# Designing a minibinder against a four-helix bundle

The target is a four-helix bundle protein from Bacteroidota. Its binding site is a helical surface that mixes aromatic, aliphatic and charged side chains, and the binder facing it is an 86-residue miniprotein.

Target sequence: MVWQKAIEFTKIILALTNEIKGHYRLLEQLEAAAASVPQNIAEGKGRVSTKEFIHFLYISRGSLYEAITVVLLLHNINLIDDNKLEELEGLGIEITKMLNSLISKERKKLLAD

Starting binder sequence: MKFSSSKSRAAFLFAVSLAYALFAARGGDPTPEELREGAESIDYDPDATQDEIYDKLSPEQKEALDKAEGNSDAAARAVFRFRRSQ

Predicted complex (target, then binder):
């Protein structure tokens, strides 16, 4: 389930940011972006319309991209190692696949109507 | 380190996804540079939401994007490959 993968991603991010000293504005941005991924999936699922659900899935995907961008920046300044980057990017790819598939499924519902 | 607005970044990466979809519809496997060029050539409002951008796409563009996102692994990996190259 994509929500569970998003929670796993967010938990890894929060553990990571807890260990980093400095760059607090950047880390706050990362934490907010990561937490938004599962929050927007859940928010969209609670909506009654397919169009609203897709809207929140796009927001979730955008938040994931933002979080991964900050992860890449932290790696570039040597605050996370190659293994952590690989782990987070792997989860990011998996979540993006699930979000794309879900968006595609929901889009088909709009076209069938 | 400086970031463009979150909204403008999301819109651009949506345009990258659309560029990938259009290449994939022609049987192509675009390089990151080809994706960047394609995304920059798409006429979209950088302040629009992704669903607003989608709604204004042509039927051909919508079909390509829907098909590419339905093949979700290839589409996801293309966007991550692009982002690594930037």
């Amino acid at each position: 389930m994509v929500w569970q993968k998003a929670i796993e991603f967010t938990k890894i991010i929060l553990a990571l940011t807890n260990e980093i000293k400095g760059h607090y504005r950047l880390l706050e941005q990362l934490e907010a972006a990561a937490a938004s991924v599962p929050q927007n999936i859940a928010e969209g699922k609670g909506r009654v319309s397919t169009k609203e659900f897709i809207h929140f899935l796009y927001i979730s995907r955008g938040s994931l991209y933002e979080a991964i961008t900050v992860v890449l920046l932290l790696h570039n300044i040597n605050l996370i190692d190659d293994n952590k980057l690989e782990e987070l990017e792997g989860l990011g790819i998996e979540i993006t696949k699930m979000l794309n598939s879900l968006i595609s499924k929901e889009r088909k519902k709009l076209l069938a109507d | 380190m400086k970031f463009s607005s979150s909204k403008s970044r999301a819109a651009f990466l949506f345009a990258v996804s659309l560029a990938y979809a259009l290449f994939a519809a022609r049987g192509g496997d675009p390089t990151p540079e080809e994706l960047r060029e394609g995304a920059e050539s798409i006429d979209y409002d950088p302040d629009a939401t992704q669903d607003e951008i989608y709604d204004k796409l042509s039927p051909e563009q919508k079909e390509a994007l829907d098909k590419a996102e339905g093949n979700s692994d290839a589409a996801a990996r293309a966007v991550f490959r692009f982002r690594r190259s930037q």

Each trial alters the running best and is compared with it, and swaps always name binder residues. Every structure and every effect on binding here comes from computation rather than experiment.

## The target's tyrosines and charged side chains

Is F14G a favourable swap for binding the target? No, it is predicted to be very unfavourable. The binder's Phe14, in helix 1, rests against the target's Tyr58, and with glycine there the binder has no reliable placement. Glycine removes the ring and tends to loosen helices, and either effect could contribute.

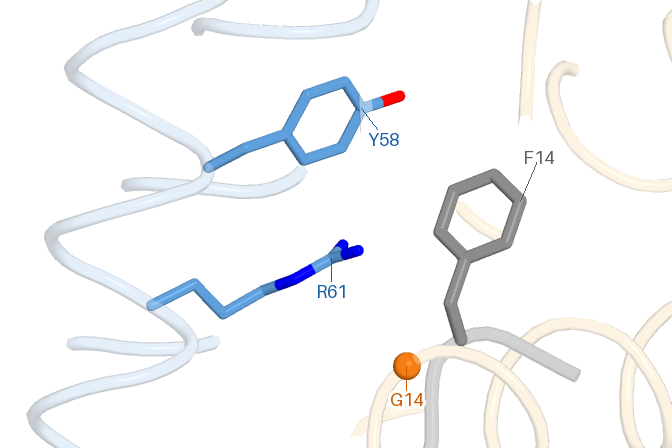
F14G beside the target's Tyr58 and Arg61, with the old side chain in gray, the new residue in orange and target residues in blue. Only one of the repeated predictions is pictured each time, with dashes for its possible hydrogen bonds; the text counts only contacts that most of the models share.

Does F80Q make the binder bind better? No, predicted binding is far worse. In helix 5, the binder's Phe80 nestles among the target's Tyr65, Ile68, Gly92, Ile93 and Thr96. The glutamine variant yields no trustworthy complex, probably because a polar amide is a poor substitute for a ring on this largely nonpolar patch.

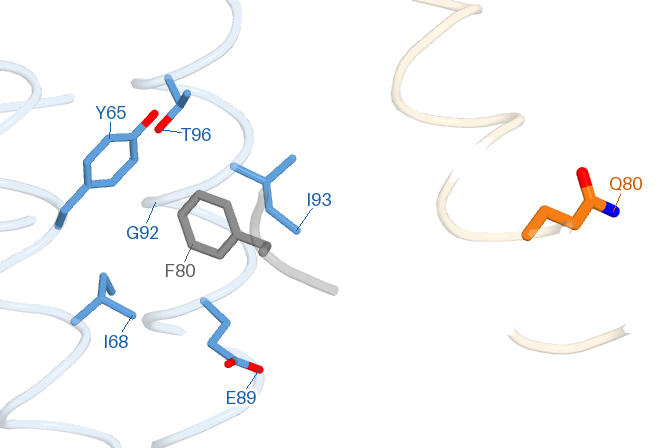
F80Q laid onto the earlier design's pose, among the target's Tyr65, Ile68, Gly92, Ile93 and Thr96.

What happens to binding with R84D? It is predicted to fall sharply. The binder's Arg84 lies against the target's Glu89 and forms a salt bridge with it. With aspartate the binding arrangement is uncertain, but the likely problem is a negative charge facing another negative charge.

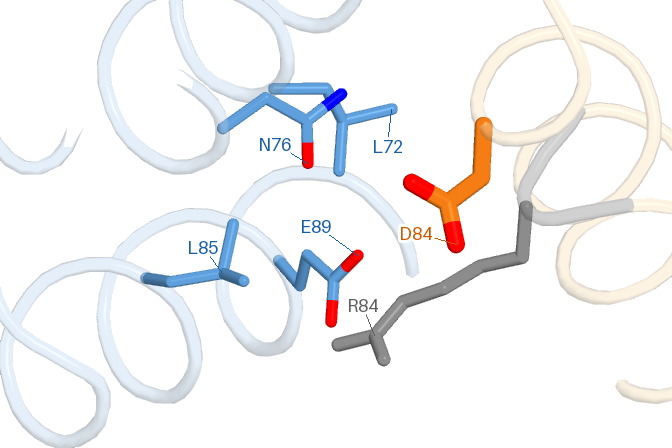
R84D near the target's Leu72, Leu85 and Glu89.

Is there any binding benefit from F14L? None: it is a predicted liability. Where the binder's Phe14 leans on the target's Tyr58, leucine only grazes Tyr58 and Arg61. Elsewhere, binder Glu69 gains a salt bridge to target Arg107, while binder Arg84 loses its packing against target Glu89. A branched side chain apparently cannot replace the flat ring.

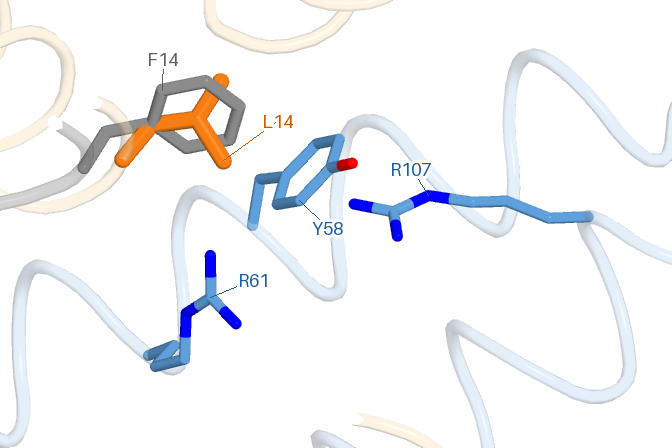
F14L with the target's Tyr58, Arg61 and Arg107.

Does E69P weaken or strengthen the association? It greatly weakens the modelled association. The binder's Glu69, in helix 4, forms a salt bridge with the target's Arg61 and touches its Asn100. The proline variant cannot be positioned with confidence. Proline removes the charge and may also distort the helix.

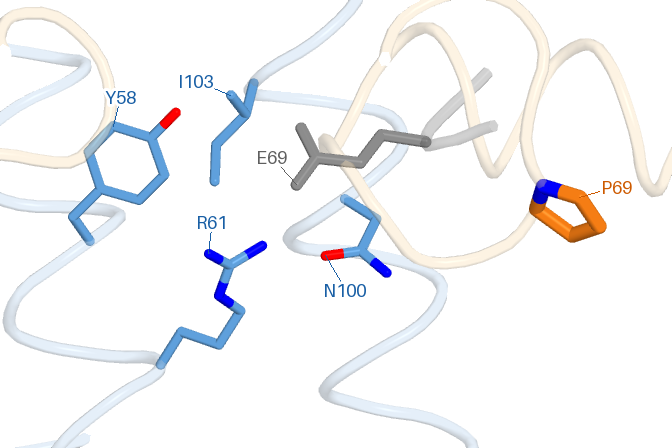
E69P laid onto the earlier design's pose, near the target's Arg61 and Asn100.

## Around the target's Asn100, Arg61 and Tyr58

Does S72A affect how the binder binds? It seems to: predicted binding improves, and the swap joins the running best. The binder's Ser72 hydrogen-bonds to the backbone of the target's Lys97 and sits against Lys97 and Ser101. Alanine gives up that bond, keeps the packing and also meets the target's Asn100. A snug methyl group and alanine's preference for helices may outweigh the lost bond.

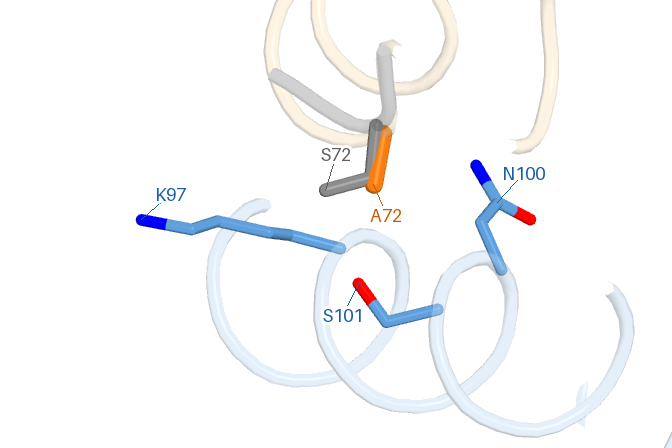
S72A against the target's Lys97, Asn100 and Ser101.

Would E69Y be a favourable change? No, the prediction is strongly unfavourable. Tyrosine cannot make the salt bridge that the binder's Glu69 makes with the target's Arg61, and no dependable bound structure emerges. Since both proline and tyrosine fare badly here, the missing negative charge is a plausible common cause.

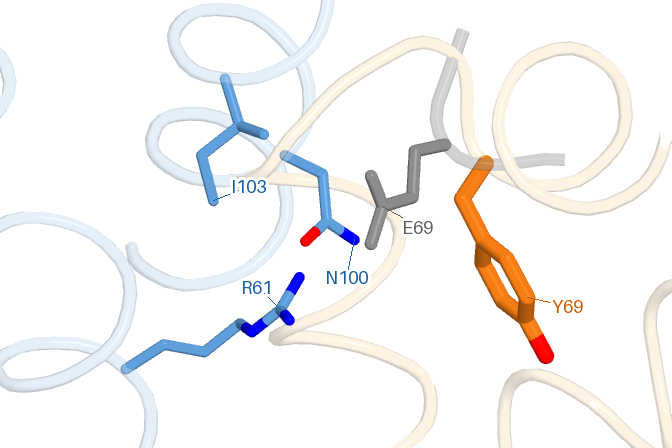
E69Y laid onto the earlier design's pose, with the target's Arg61, Asn100 and Ile103.

Does F14Y help the binder hold the target? No, computed binding is much worse. The swap adds only a hydroxyl to the binder's ring that meets the target's Tyr58, yet the placement of the binder becomes uncertain. A hydroxyl can be costly to bury without a partner, but no reliable contacts show whether that happens here.

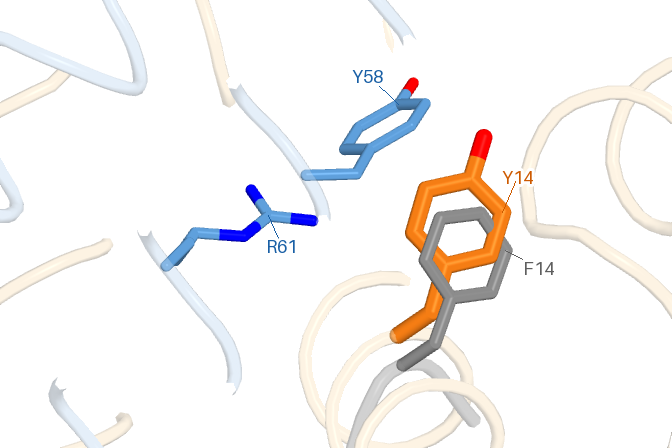
F14Y beside the target's Tyr58 and Arg61.

## Along the target's Tyr65

How does binding respond to R83M? It rises greatly in the prediction, and the swap is carried forward. In the running best, the binder's Arg83 hydrogen-bonds to the target's Thr69. Methionine instead lies against the target's Tyr65 and Ile68, and binder Ala72 gains a backbone hydrogen bond to target Asn100. This patch seems to prefer a nonpolar side chain to a charged one.

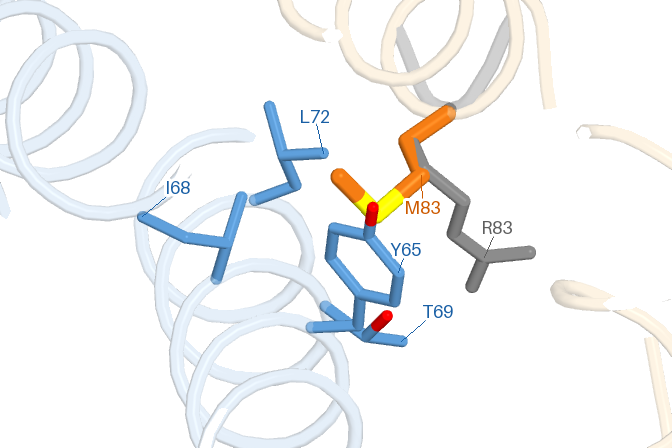
R83M among the target's Tyr65, Ile68, Thr69 and Leu72.

Does S17R bring any benefit? No, it is a large predicted liability. The binder's Ser17 only brushes the target's Tyr65. Arginine reaches the target's Asn100 with a hydrogen bond but also presses against its positively charged Arg61. Binder Ala72 meanwhile loses both its hydrogen bond and its packing with that asparagine. Repulsion and displaced contacts probably cost more than the new bond returns.

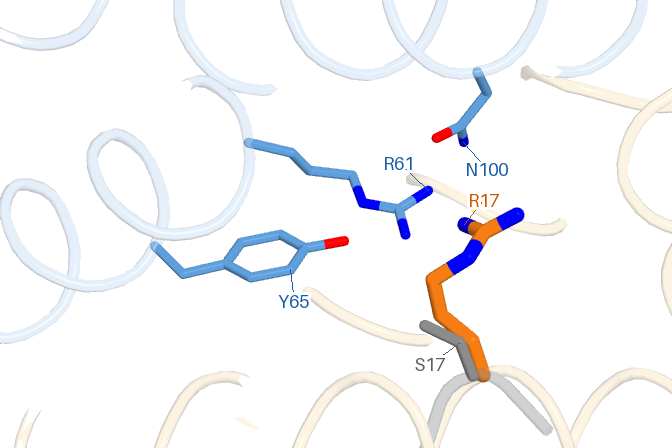
S17R with the target's Arg61, Tyr65 and Asn100.

Is the association weaker or stronger with L13A? It is predicted to be weaker. The binder's Leu13 contacts the target's Tyr65, and so does alanine, while binder Gln50 loses its hydrogen bond to target Arg61. These contacts do not clearly explain the drop, though the smaller side chain may cover less of the tyrosine ring.

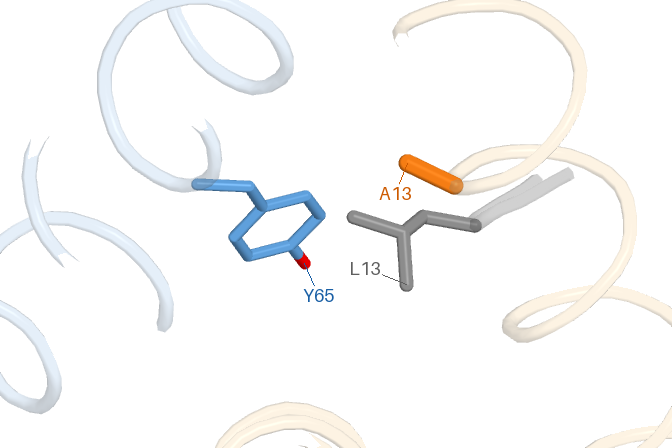
L13A against the target's Tyr65.

## The target's Glu66, Tyr58 and Asn100

Do S6P and F14Y together affect binding? They seem to: predicted binding improves, and both enter the running best. The binder's Ser6 hardly reaches the target's Glu66, whereas proline settles against it. Binder Tyr14 keeps the ring contact with target Tyr58 and adds a hydrogen bond to it.

F14Y alone does very poorly on the earlier design, which lacks both Pro6 and Met83, so its effect appears to depend on context. S6P is never tested alone, and neither swap can take the credit by itself.

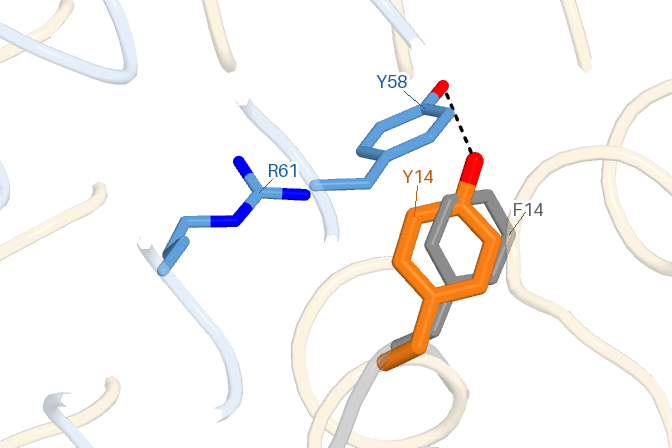
The F14Y swap of the pair, with the target's Tyr58 and Arg61.

Is A75L favourable for binding? Yes, it is predicted to be favourable, and it is kept. The binder's Ala75 makes only glancing contact with the target's Asn100, while leucine extends far enough to rest against it. The longer side chain probably fills spare room at the interface.

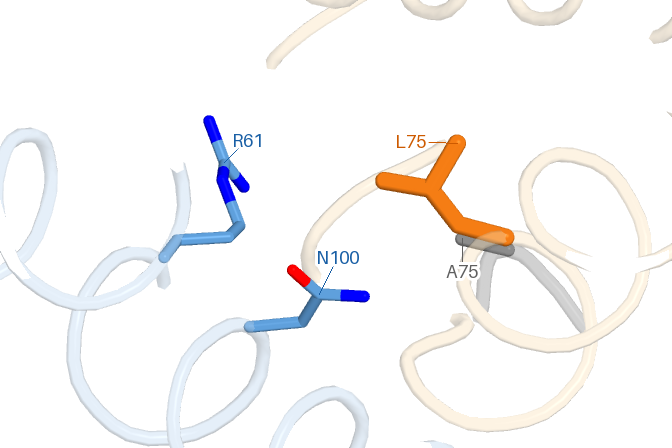
A75L near the target's Arg61 and Asn100.

## The binder's helices 5 and 3

Does A76R make for better binding? No, modelled binding is far worse. The binder's Ala76 tucks against the target's Thr96 and Lys97, and the arginine variant has no convincing bound arrangement. Arginine is probably too bulky for this spot, and its charge may also repel that lysine.

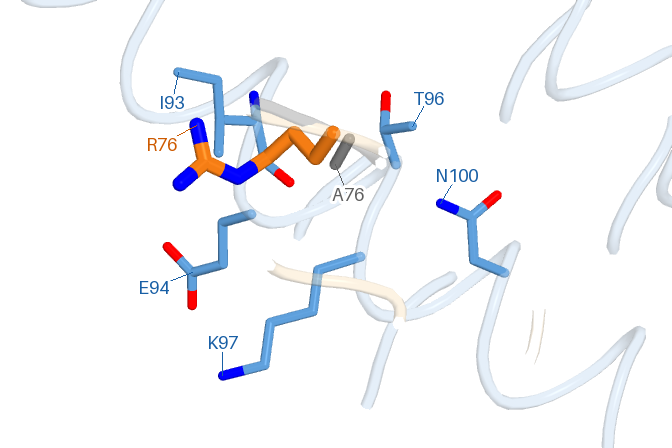
A76R laid onto the earlier design's pose, by the target's Ile93, Thr96 and Lys97.

What does Q50E do to binding? Predicted binding stays about level, so the running best keeps glutamine. The binder's Gln50 lies against the target's Tyr58 and hydrogen-bonds to that residue's backbone and to the target's Arg61. Glutamate retains only the packing and forms no salt bridge, which suggests that those hydrogen bonds add little on balance.

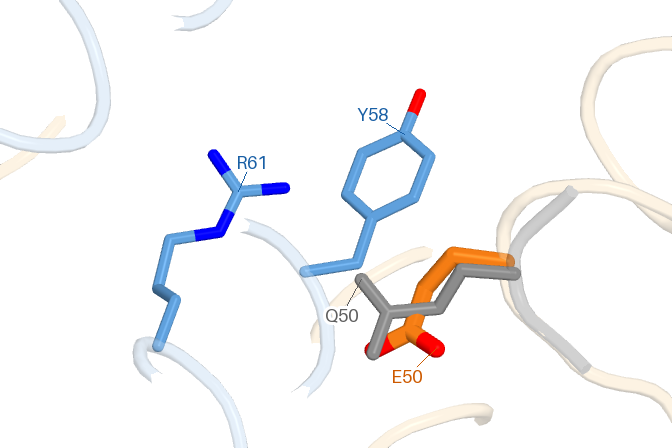
Q50E beside the target's Tyr58 and Arg61.

Is anything gained from M83L? Neither benefit nor harm is predicted, and methionine stays. The binder's Met83 touches the target's Tyr65 and Ile68, whereas leucine keeps just Tyr65. The hydrogen bond from binder Gln50 to target Arg61 also disappears. Nonpolar contact with the tyrosine may be enough at this position.

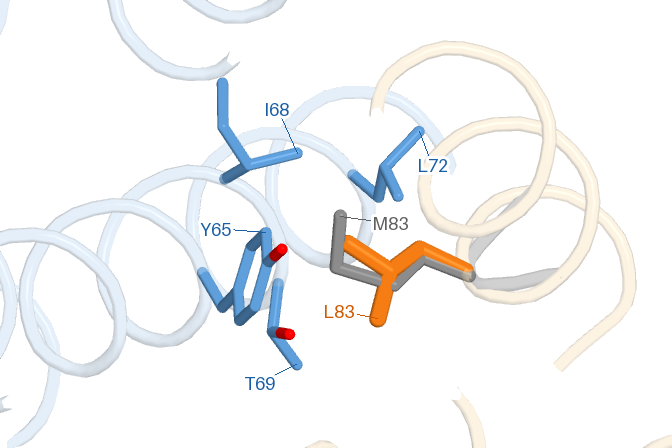
M83L among the target's Tyr65, Ile68, Thr69 and Leu72.

Does M83I weaken or strengthen the association? In the prediction it does neither, and the running best is unchanged. Like leucine, isoleucine meets the target's Tyr65 but not its Ile68, and binder Gln50 again lets go of target Arg61. Hydrophobic character seems to matter more than exact shape at binder position 83.

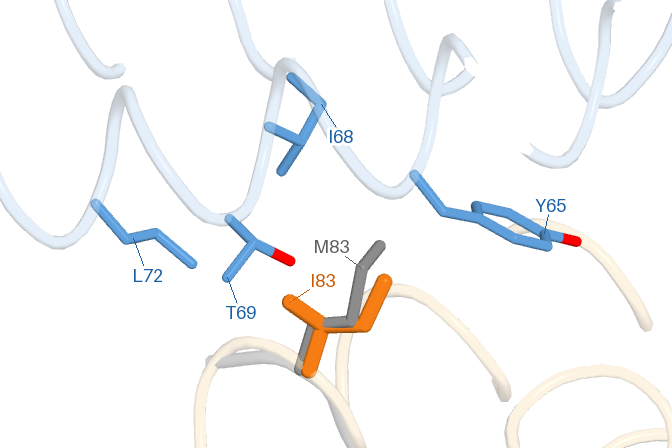
M83I with the target's Tyr65, Ile68, Thr69 and Leu72.

Does A76L have an effect on binding? It seems to: predicted binding weakens severely, and the swap is dropped. The binder's Ala76 fits against the target's Thr96 and Lys97, but with leucine the complex cannot be modelled reliably. Because uncharged leucine suffers as arginine does, size is the likelier explanation for both.

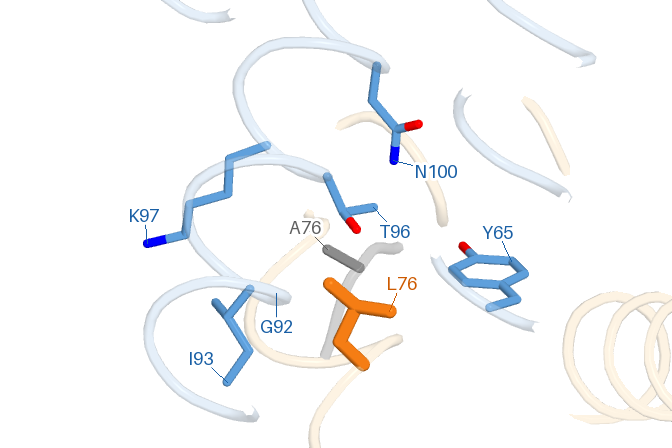
A76L laid onto the earlier design's pose, near the target's Ile93, Thr96 and Lys97.

## The whole interface

The best design overall carries S6P, F14Y, S72A, A75L and R83M. It is predicted to bind far better than the starting design, and its interface is modelled with confidence.

Final binder sequence: MKFSSPKSRAAFLYAVSLAYALFAARGGDPTPEELREGAESIDYDPDATQDEIYDKLSPEQKEALDKAEGNADALARAVFRFMRSQ

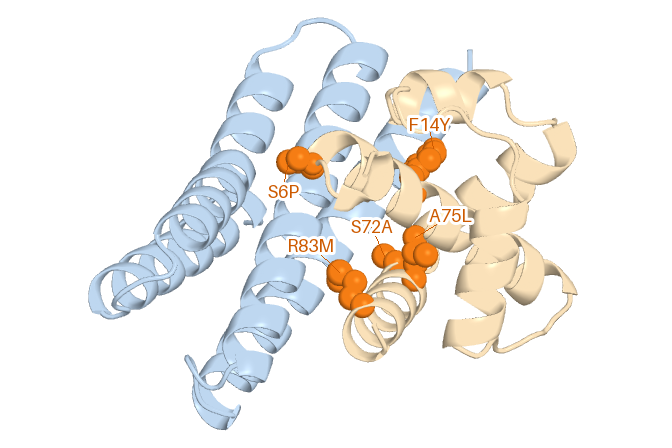
The final complex, with the target in pale blue, the binder in pale orange and side chains that differ from the start as orange spheres.

The predictions favour a nonpolar face on the binder's helix 5, with each side chain sized to its place. Binder Phe80 covers the patch around the target's Tyr65, Ile68 and Ile93, and methionine, leucine or isoleucine serves at binder position 83. Along the target's Thr96 to Ser101, alanine suits binder positions 72 and 76, while position 75 has room for leucine.

Around that face, they favour complementary charges: binder Glu69 opposite target Arg61, and binder Arg84 opposite target Glu89. In the binder's helix 1, they favour leucine at 13 and an aromatic ring at 14, facing the target's Tyr65 and Tyr58 respectively. Tyrosine at 14 has support only alongside the binder's Pro6 and Met83. Binder position 50 accepts glutamine or glutamate.

The binder changes to avoid, by these predictions, are bulk at 76, a polar replacement for Phe80, smaller side chains at 13 or 14, loss of the salt bridge at 69 or 84, and a long, positively charged side chain at 17 beside the target's Arg61.